User: The target is a response regulator receiver protein from Methylocaldum, possibly one domain of it, and the binder is a nanobody. The surface it covers is built from helices and the loops beside them: a small greasy patch ringed by charged and polar side chains. Numbering runs sequentially along each chain, not by an antibody scheme.
Target sequence: MCRILIVDDNASFRRSLKAFLSSEFARFGIAEAENGEAAMRIIDRSRPELIFMDIKLPDENGLALTRKIKEVYSPAVIILTSYDAIEYREAASACGADYFLSKDAASGAEISKLVQSCLTDSGS
Starting nanobody: QVQLVESGGGLVQPRGSLRLSCAASGFTSSILETSWYRQAPGKEREMVSTIYSPGGSTNYSDSVKGRFTISRDNAKNTVYLHMNSLKPEDTAVYYCNAFTYTEDPWGQGTQVTVSS

In silico complex, binder last:
Amino acid sequence: MCRILIVDDNASFRRSLKAFLSSEFARFGIAEAENGEAAMRIIDRSRPELIFMDIKLPDENGLALTRKIKEVYSPAVIILTSYDAIEYREAASACGADYFLSKDAASGAEISKLVQSCLTDSGS
Amino acid sequence: QVQLVESGGGLVQPRGSLRLSCAASGFTSSILETSWYRQAPGKEREMVSTIYSPGGSTNYSDSVKGRFTISRDNAKNTVYLHMNSLKPEDTAVYYCNAFTYTEDPWGQGTQVTVSS
């Protein structure tokens, strides 16, 4: 059962992030989606507790998708994107995103800390 | 009240040109980006082009780079998609989408058909 979902159309980045998260959090199942439609199919099936969301998806804006997801249930959403503008950081907050990280600036340690924070109440 | 109205679709010969328009009205928040998406029969919707309000930067899918140009007229609250060198593969319903702090409405779509 996956607890983490990575939504990003860049297969190389998705593979790298999944590998990093798997090495840091071996017990958490990780699913991948390359677009918003695929993300929603996984969400309907699994209701992941933590979502990494890119803004630029091929079929919709990832912040608009975040708004839709938060209307259905309350996962933790980390925006992780190369597109880092102040207006998009503000829009992410307005859409209900819990954190906003730049792909170019975020460290593995920073990502690990946020994952631990978002999933620490999972019981033992 | 919030509306996006697409126009400019139609039937065109291969290697022809069209200009699509997306006129925005009724918005109370600033539009952060306006995008064109398209959906061909039996295919998933795909992004074609986006223009971003901060700075006016643009993005294009690989399939349209060099052939399509997105532009904005702020005085008219209208975004244009200039489509050149059209191919039968460009046949689709083209949708306008706007993203703001509070909403992300879609237009009704306009059909573009490139004949063989």
How does the starting nanobody meet that surface?

Reply: Mostly through CDR3. The binder's F99 sits against the target's N61, L63, A64, A91 and C95, while D104 forms a salt bridge with the target's R67 and touches A64. Y101 reaches E90 and A91. From CDR1, E33 hydrogen-bonds to N61 and Y88; from CDR2, Y52 packs against Y83 and Y88, and P54 against E87. The framework helps too: Y37, E44, R45 and M47 meet the loops around N35 and P58 to E60. All of this is modelled, and every effect on binding discussed here is a computed interface score, not a laboratory result.

User: Take the F99V mutant, in CDR3. What is the mutation's predicted effect on binding?

Reply: Negative, and by a large margin in the predictions. F99 fills the greasy patch between N61, L63, A64, A91 and C95. Valine is also hydrophobic, but it is smaller and has no ring, so it probably fills that patch poorly. The model finds no placement it trusts for this mutant, so its new contacts are unknown. The starting design remains the running best.

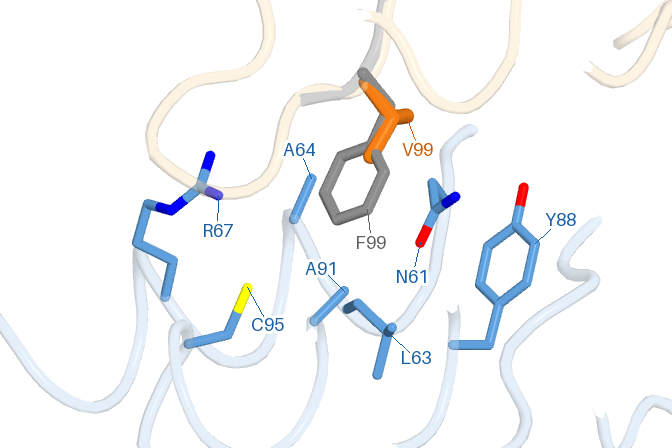
F99V laid onto the earlier pose, old side chain gray and new one orange, with the target's N61, L63, A64, R67, Y88, A91 and C95 in blue. Throughout, dashed lines are the polar contacts of just the one model drawn; a bond that most other predictions lack is treated as absent in the text.

User: Next, D104E, near the end of CDR3, on the same starting design. Is its predicted effect on affinity enhancing, neutral or detrimental?

Reply: Detrimental, strongly so by prediction. D104 pairs with the target's R67 and packs against A64. Glutamate keeps the negative charge but is one carbon longer, and that extra length may not suit such a close contact. Again no reliable pose emerges, so the running best is unchanged.

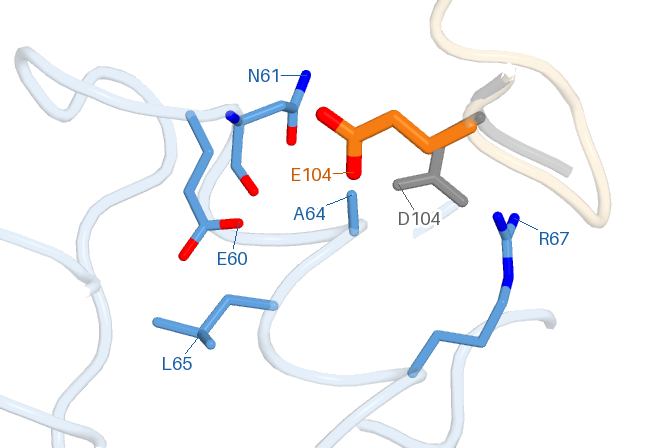
D104E laid onto the earlier pose, with the target's E60, N61, A64, L65 and R67.

User: And D104S at the same position? Would that mutant be a stronger or a weaker candidate?

Reply: Weaker, it seems, with a large predicted loss. Serine is small and uncharged, so it cannot form the salt bridge that D104 makes with R67. That is the likeliest reason, though the model offers no dependable pose to check it against. The starting design still leads.

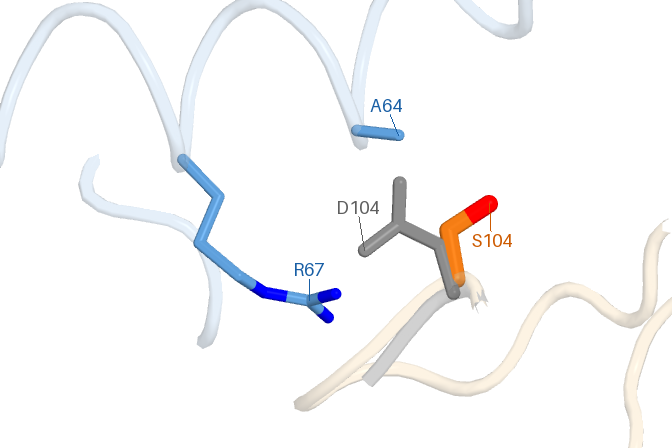
D104S laid onto the earlier pose, with the target's A64 and R67.

User: Now Y101K, in the middle of CDR3. Does predicted binding get better or worse?

Reply: Better, most likely. Y101 hydrogen-bonds to the target's E90 and packs on E90 and A91. K101 forms a salt bridge with E90 instead, and packs on A94 as well as on those two. The backbone hydrogen bond to R67 survives the swap. E33 loses its packing on Y88, but the new pairing of opposite charges plausibly outweighs that. Y101K becomes the running best, and later mutations build on it.

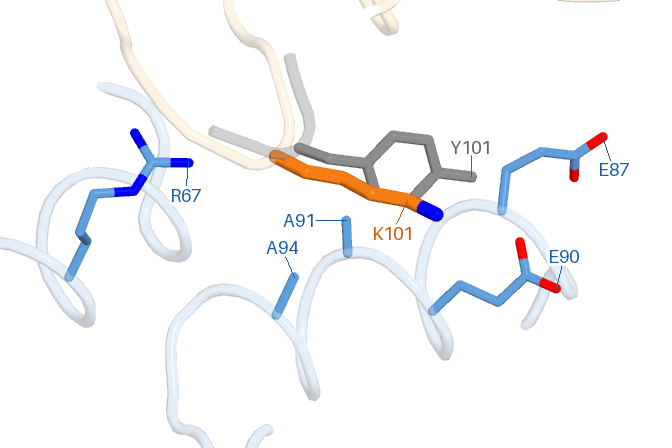
Y101K, with the target's R67, E87, E90, A91 and A94.

User: On that K101 background, take Y52W in CDR2. Its predicted effect?

Reply: Negative, by a plain margin in the predictions. In the running best, Y52 hydrogen-bonds to the target's K56 and packs on Y88. W52 keeps Y88 and adds E87, but loses the K56 hydrogen bond. E33 picks up a salt bridge with K56, while K101 loses both its packing on E90 and its salt bridge there. Losing that charge pair may be what costs the mutant. The running best keeps Y52.

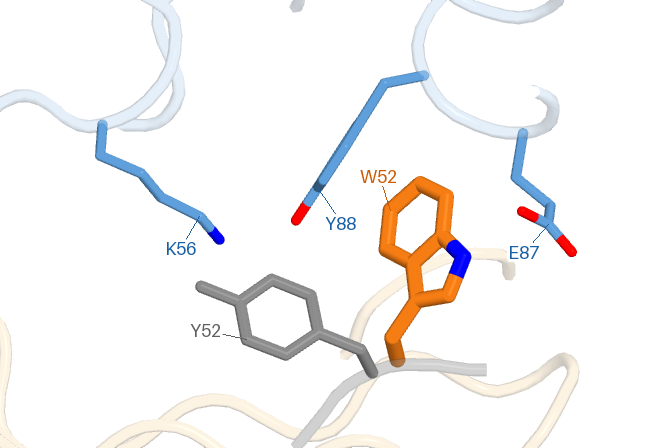
Y52W, with the target's K56, E87 and Y88.

User: E33Y, in CDR1: enhancing, neutral or detrimental for predicted affinity?

Reply: Detrimental, and heavily so in the model. E33 hydrogen-bonds to the target's N61 and Y88. Tyrosine can also hydrogen-bond, but it is bulkier and lacks the acid's charge, which probably makes it a poor stand-in. No trustworthy pose shows what it would touch. The running best stands.

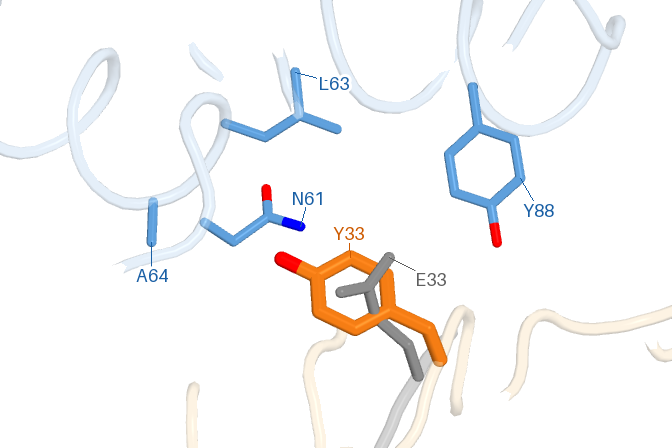
E33Y, with the target's N61, L63, A64 and Y88.

User: Back to position 104 with D104N. Is this mutant a stronger or a weaker candidate?

Reply: Weaker, it seems, and the predicted drop is large. Asparagine nearly matches aspartate in size but carries no charge, so the salt bridge with R67 cannot form. That points to the charge itself as important here, although the pose is too uncertain to confirm it. D104 stays in the running best.

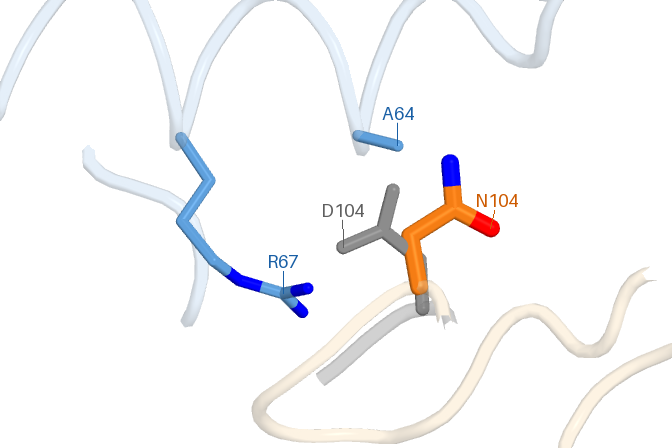
D104N laid onto the earlier pose, with the target's A64 and R67.

User: T102S, also in CDR3. Better or worse predicted binding?

Reply: Most likely neither. T102 only grazes the target's R67, and S102 does the same. Both side chains are small and carry a hydroxyl, so the swap changes little. With no predicted gain, the running best keeps threonine.

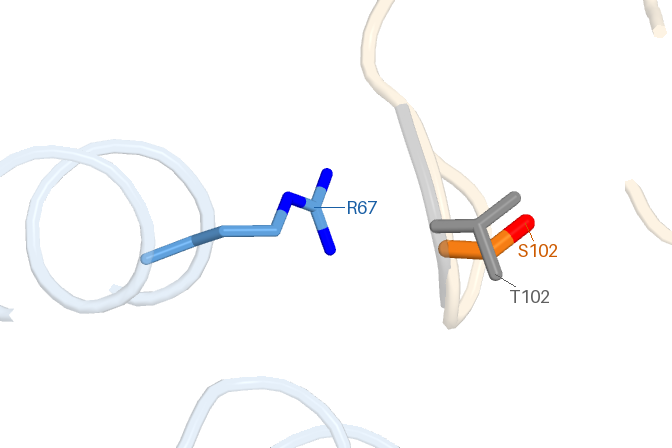
T102S, with the target's R67.

User: Y52G, in CDR2. What is the predicted effect?

Reply: Negative, by a wide margin in the predictions. Glycine has no side chain to replace the one that hydrogen-bonds to K56 and packs on Y88, so both contacts should go. The model gives no pose worth trusting for this mutant, and the running best is unchanged.

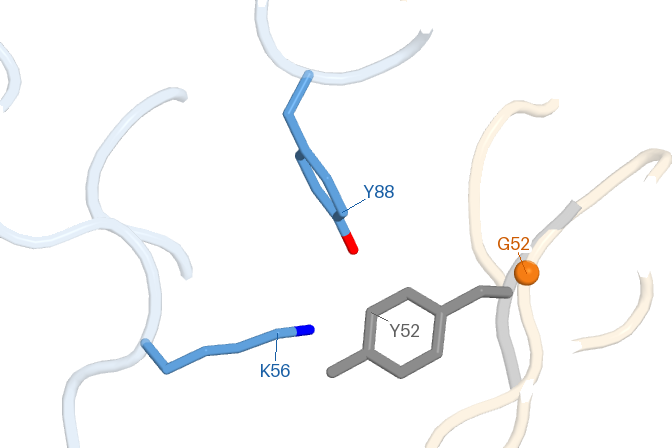
Y52G, with the target's K56 and Y88.

User: N59D, towards the end of CDR2. How would you classify its predicted effect on affinity?

Reply: Enhancing, by a plain margin in the model. The binder's N59 hardly reaches the target's K56, whereas D59 forms a salt bridge with it. Giving that lysine an acidic partner is the probable source of the gain. The binder's R45 also now packs on the target's own D59, a different residue that shares the number. The running best now carries Y101K/N59D.

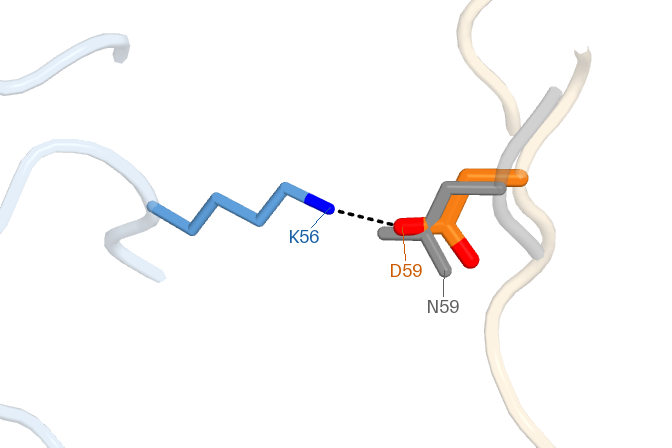
N59D, with the target's K56.

User: On that double mutant, try E103K in CDR3. A stronger or a weaker candidate?

Reply: Weaker, it seems, by a plain predicted margin. E103 lies at the edge of R67 and K103 touches it just as lightly. T102 gains a backbone hydrogen bond to R67, while R45 loses its packing on the target's D59. Placing a positive charge near the positive R67 may be unfavourable. The mutation is not carried forward.

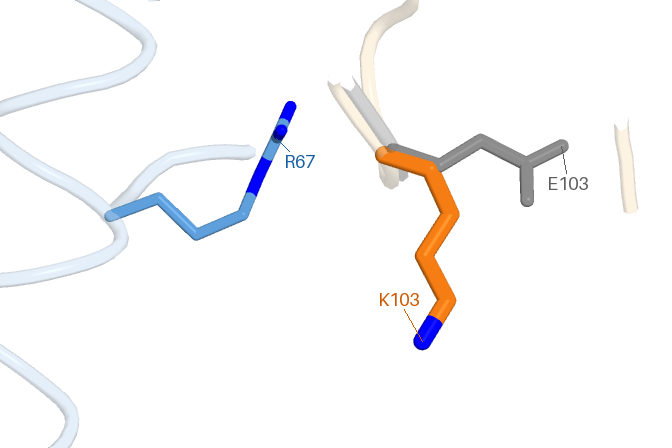
E103K, with the target's R67.

User: And E103F? Does predicted binding get better or worse?

Reply: Worse, most likely, again by a plain margin. The listed contacts change exactly as they do for lysine: a light touch on R67, the added T102 backbone hydrogen bond, and R45's lost packing on the target's D59. Phenylalanine brings no positive charge, so repulsion cannot explain both results. What the two share is the loss of an acid near R67, which is a tentative reason at best. The running best keeps E103.

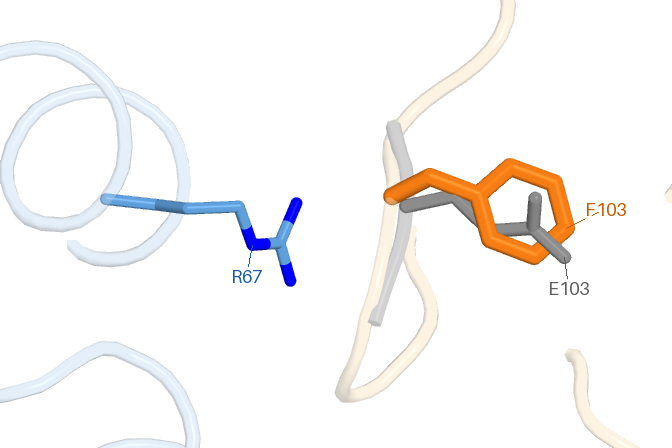
E103F, with the target's R67.

User: E33R, back in CDR1. The predicted effect?

Reply: Negative, with a large predicted loss. In the running best, E33 hydrogen-bonds to N61 and Y88 and packs on Y88. Arginine reverses the charge and is much longer, so it is unlikely to reproduce that fit. The model settles on no convincing pose, and E33 stays.

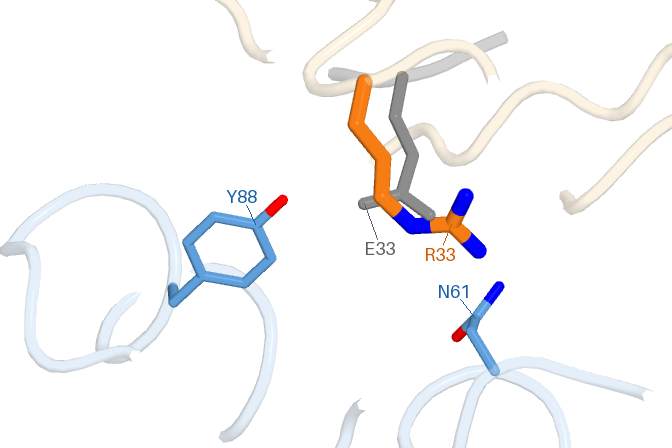
E33R, with the target's N61 and Y88.

User: T100M, in CDR3: enhancing, neutral or detrimental?

Reply: Neutral, by prediction. T100 meets R67 through its backbone, and M100 keeps that hydrogen bond, which probably explains why the side chain matters little. R45 loses its packing on the target's D59 here too, yet the score holds, so that loss alone probably doesn't account for the weaker E103 mutants. The running best keeps T100.

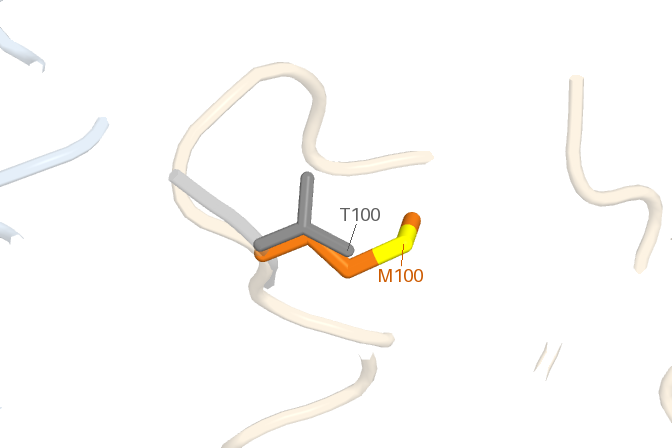
T100M, where no target residue lies close enough to be drawn.

User: Y52D, in CDR2. Would it be a stronger or a weaker candidate?

Reply: Weaker, it seems, and by a large predicted margin. Y52 now hydrogen-bonds to K56 and packs on both Y83 and Y88. D52 merely grazes Y88, and R45's packing on the target's D59 goes as well. Aspartate is small and has no ring, so it likely cannot replace tyrosine's broad contact, even with a lysine nearby. The running best is unchanged.

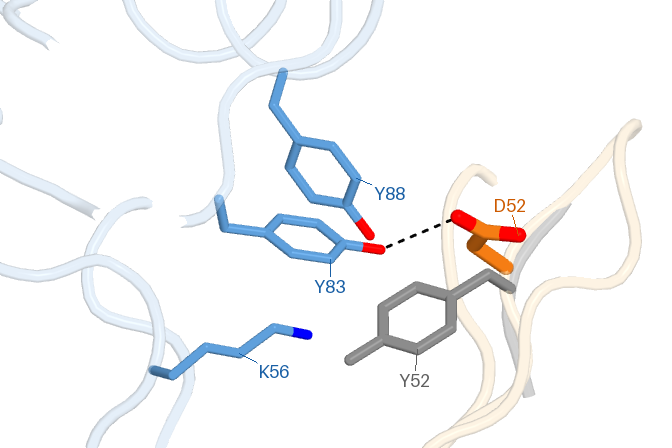
Y52D, with the target's K56, Y83 and Y88.

User: What about Y52L? Better or worse predicted binding?

Reply: Worse, most likely, by a plain margin rather than a large one. L52 still packs on Y88 but loses Y83 and the hydrogen bond to K56. Leucine is greasy enough to keep part of the contact, but it has no polar group to offer the lysine. Tyrosine stays in the running best.

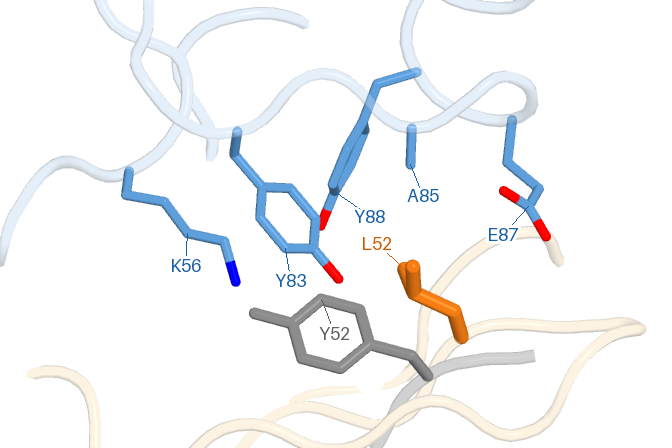
Y52L, with the target's K56, Y83, A85, E87 and Y88.

User: F99L, in CDR3. The predicted effect?

Reply: Negative, and the predicted loss is large. L99 holds on to N61 and L63 but loses A64, A91 and C95. K101 also gives up its packing on A94, while L32 gains contact with E87. Leucine is hydrophobic but lacks the flat ring, which probably leaves the patch partly uncovered. F99 remains.

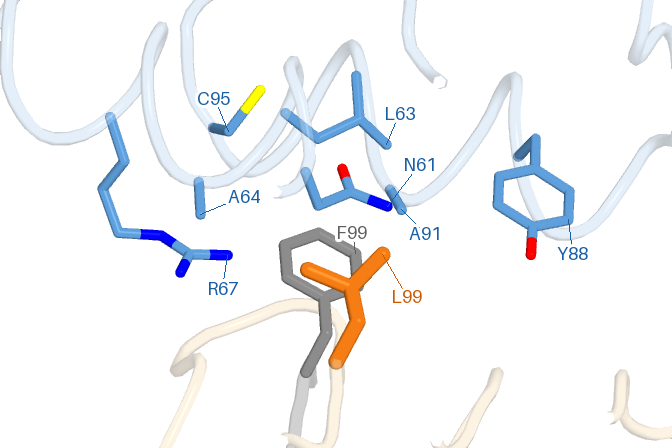
F99L, with the target's N61, L63, A64, R67, Y88, A91 and C95.

User: And F99Y, which keeps the ring? Enhancing, neutral or detrimental?

Reply: Detrimental, again strongly in the predictions. Y99 keeps N61, L63 and A64, and gains both packing and a hydrogen bond with R67, but it loses A91 and C95. The added hydroxyl is polar, and probably sits badly in a greasy pocket. The new hydrogen bond doesn't make up for it, so the running best keeps F99.

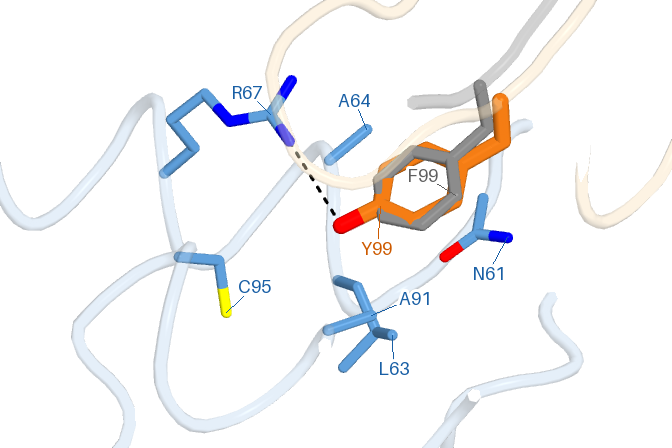
F99Y, with the target's N61, L63, A64, R67, A91 and C95.

User: Which design is best overall, then?

Reply: The double mutant Y101K/N59D. It is predicted to be far better than the starting nanobody, though the model is only moderately confident in its interface. Whether it really binds is unknown.
Final nanobody: QVQLVESGGGLVQPRGSLRLSCAASGFTSSILETSWYRQAPGKEREMVSTIYSPGGSTDYSDSVKGRFTISRDNAKNTVYLHMNSLKPEDTAVYYCNAFTKTEDPWGQGTQVTVSS

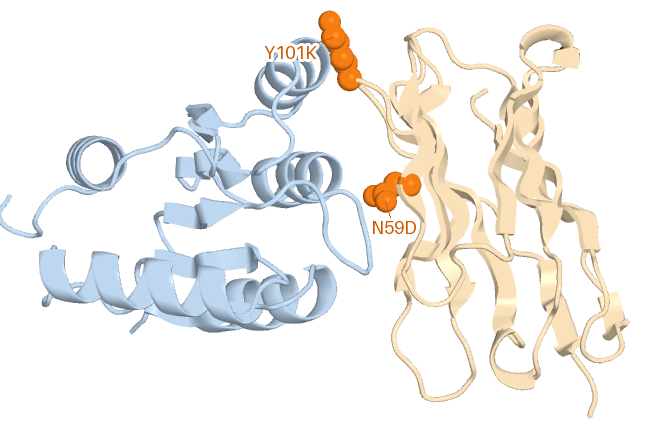
The whole final complex, target pale blue and binder pale orange, with the changed side chains K101 and D59 as orange spheres.

User: So what does this target want from a binder?

Reply: The predictions favor a phenylalanine at 99, set in the patch of N61, L63, A64, A91 and C95. Valine, leucine and tyrosine all lose heavily there, so neither greasiness nor a ring is enough alone. They favor aspartate at 104 facing R67: serine and asparagine lack the charge, glutamate has it but is longer, and all three fare far worse.

Position 33 favors glutamate, near N61 and Y88, over tyrosine or arginine. Position 52 favors tyrosine, which can both pack on Y88 and hydrogen-bond to K56; tryptophan and leucine cost less than glycine or aspartate. The two gains both place a charge opposite its partner: lysine at 101 for E90, and aspartate at 59 for K56. Each was the only mutation tried at its position, so other side chains might do as well.

At the edge, 100 and 102 tolerate the one conservative or greasy swap tried at each, while 103 is better left acidic, for reasons the contacts don't settle. The framework contacts were never varied, so their worth is untested. What to avoid, on these predictions, is trimming or adding polarity at F99, altering the acids at 33 and 104, and giving up the tyrosine at 52.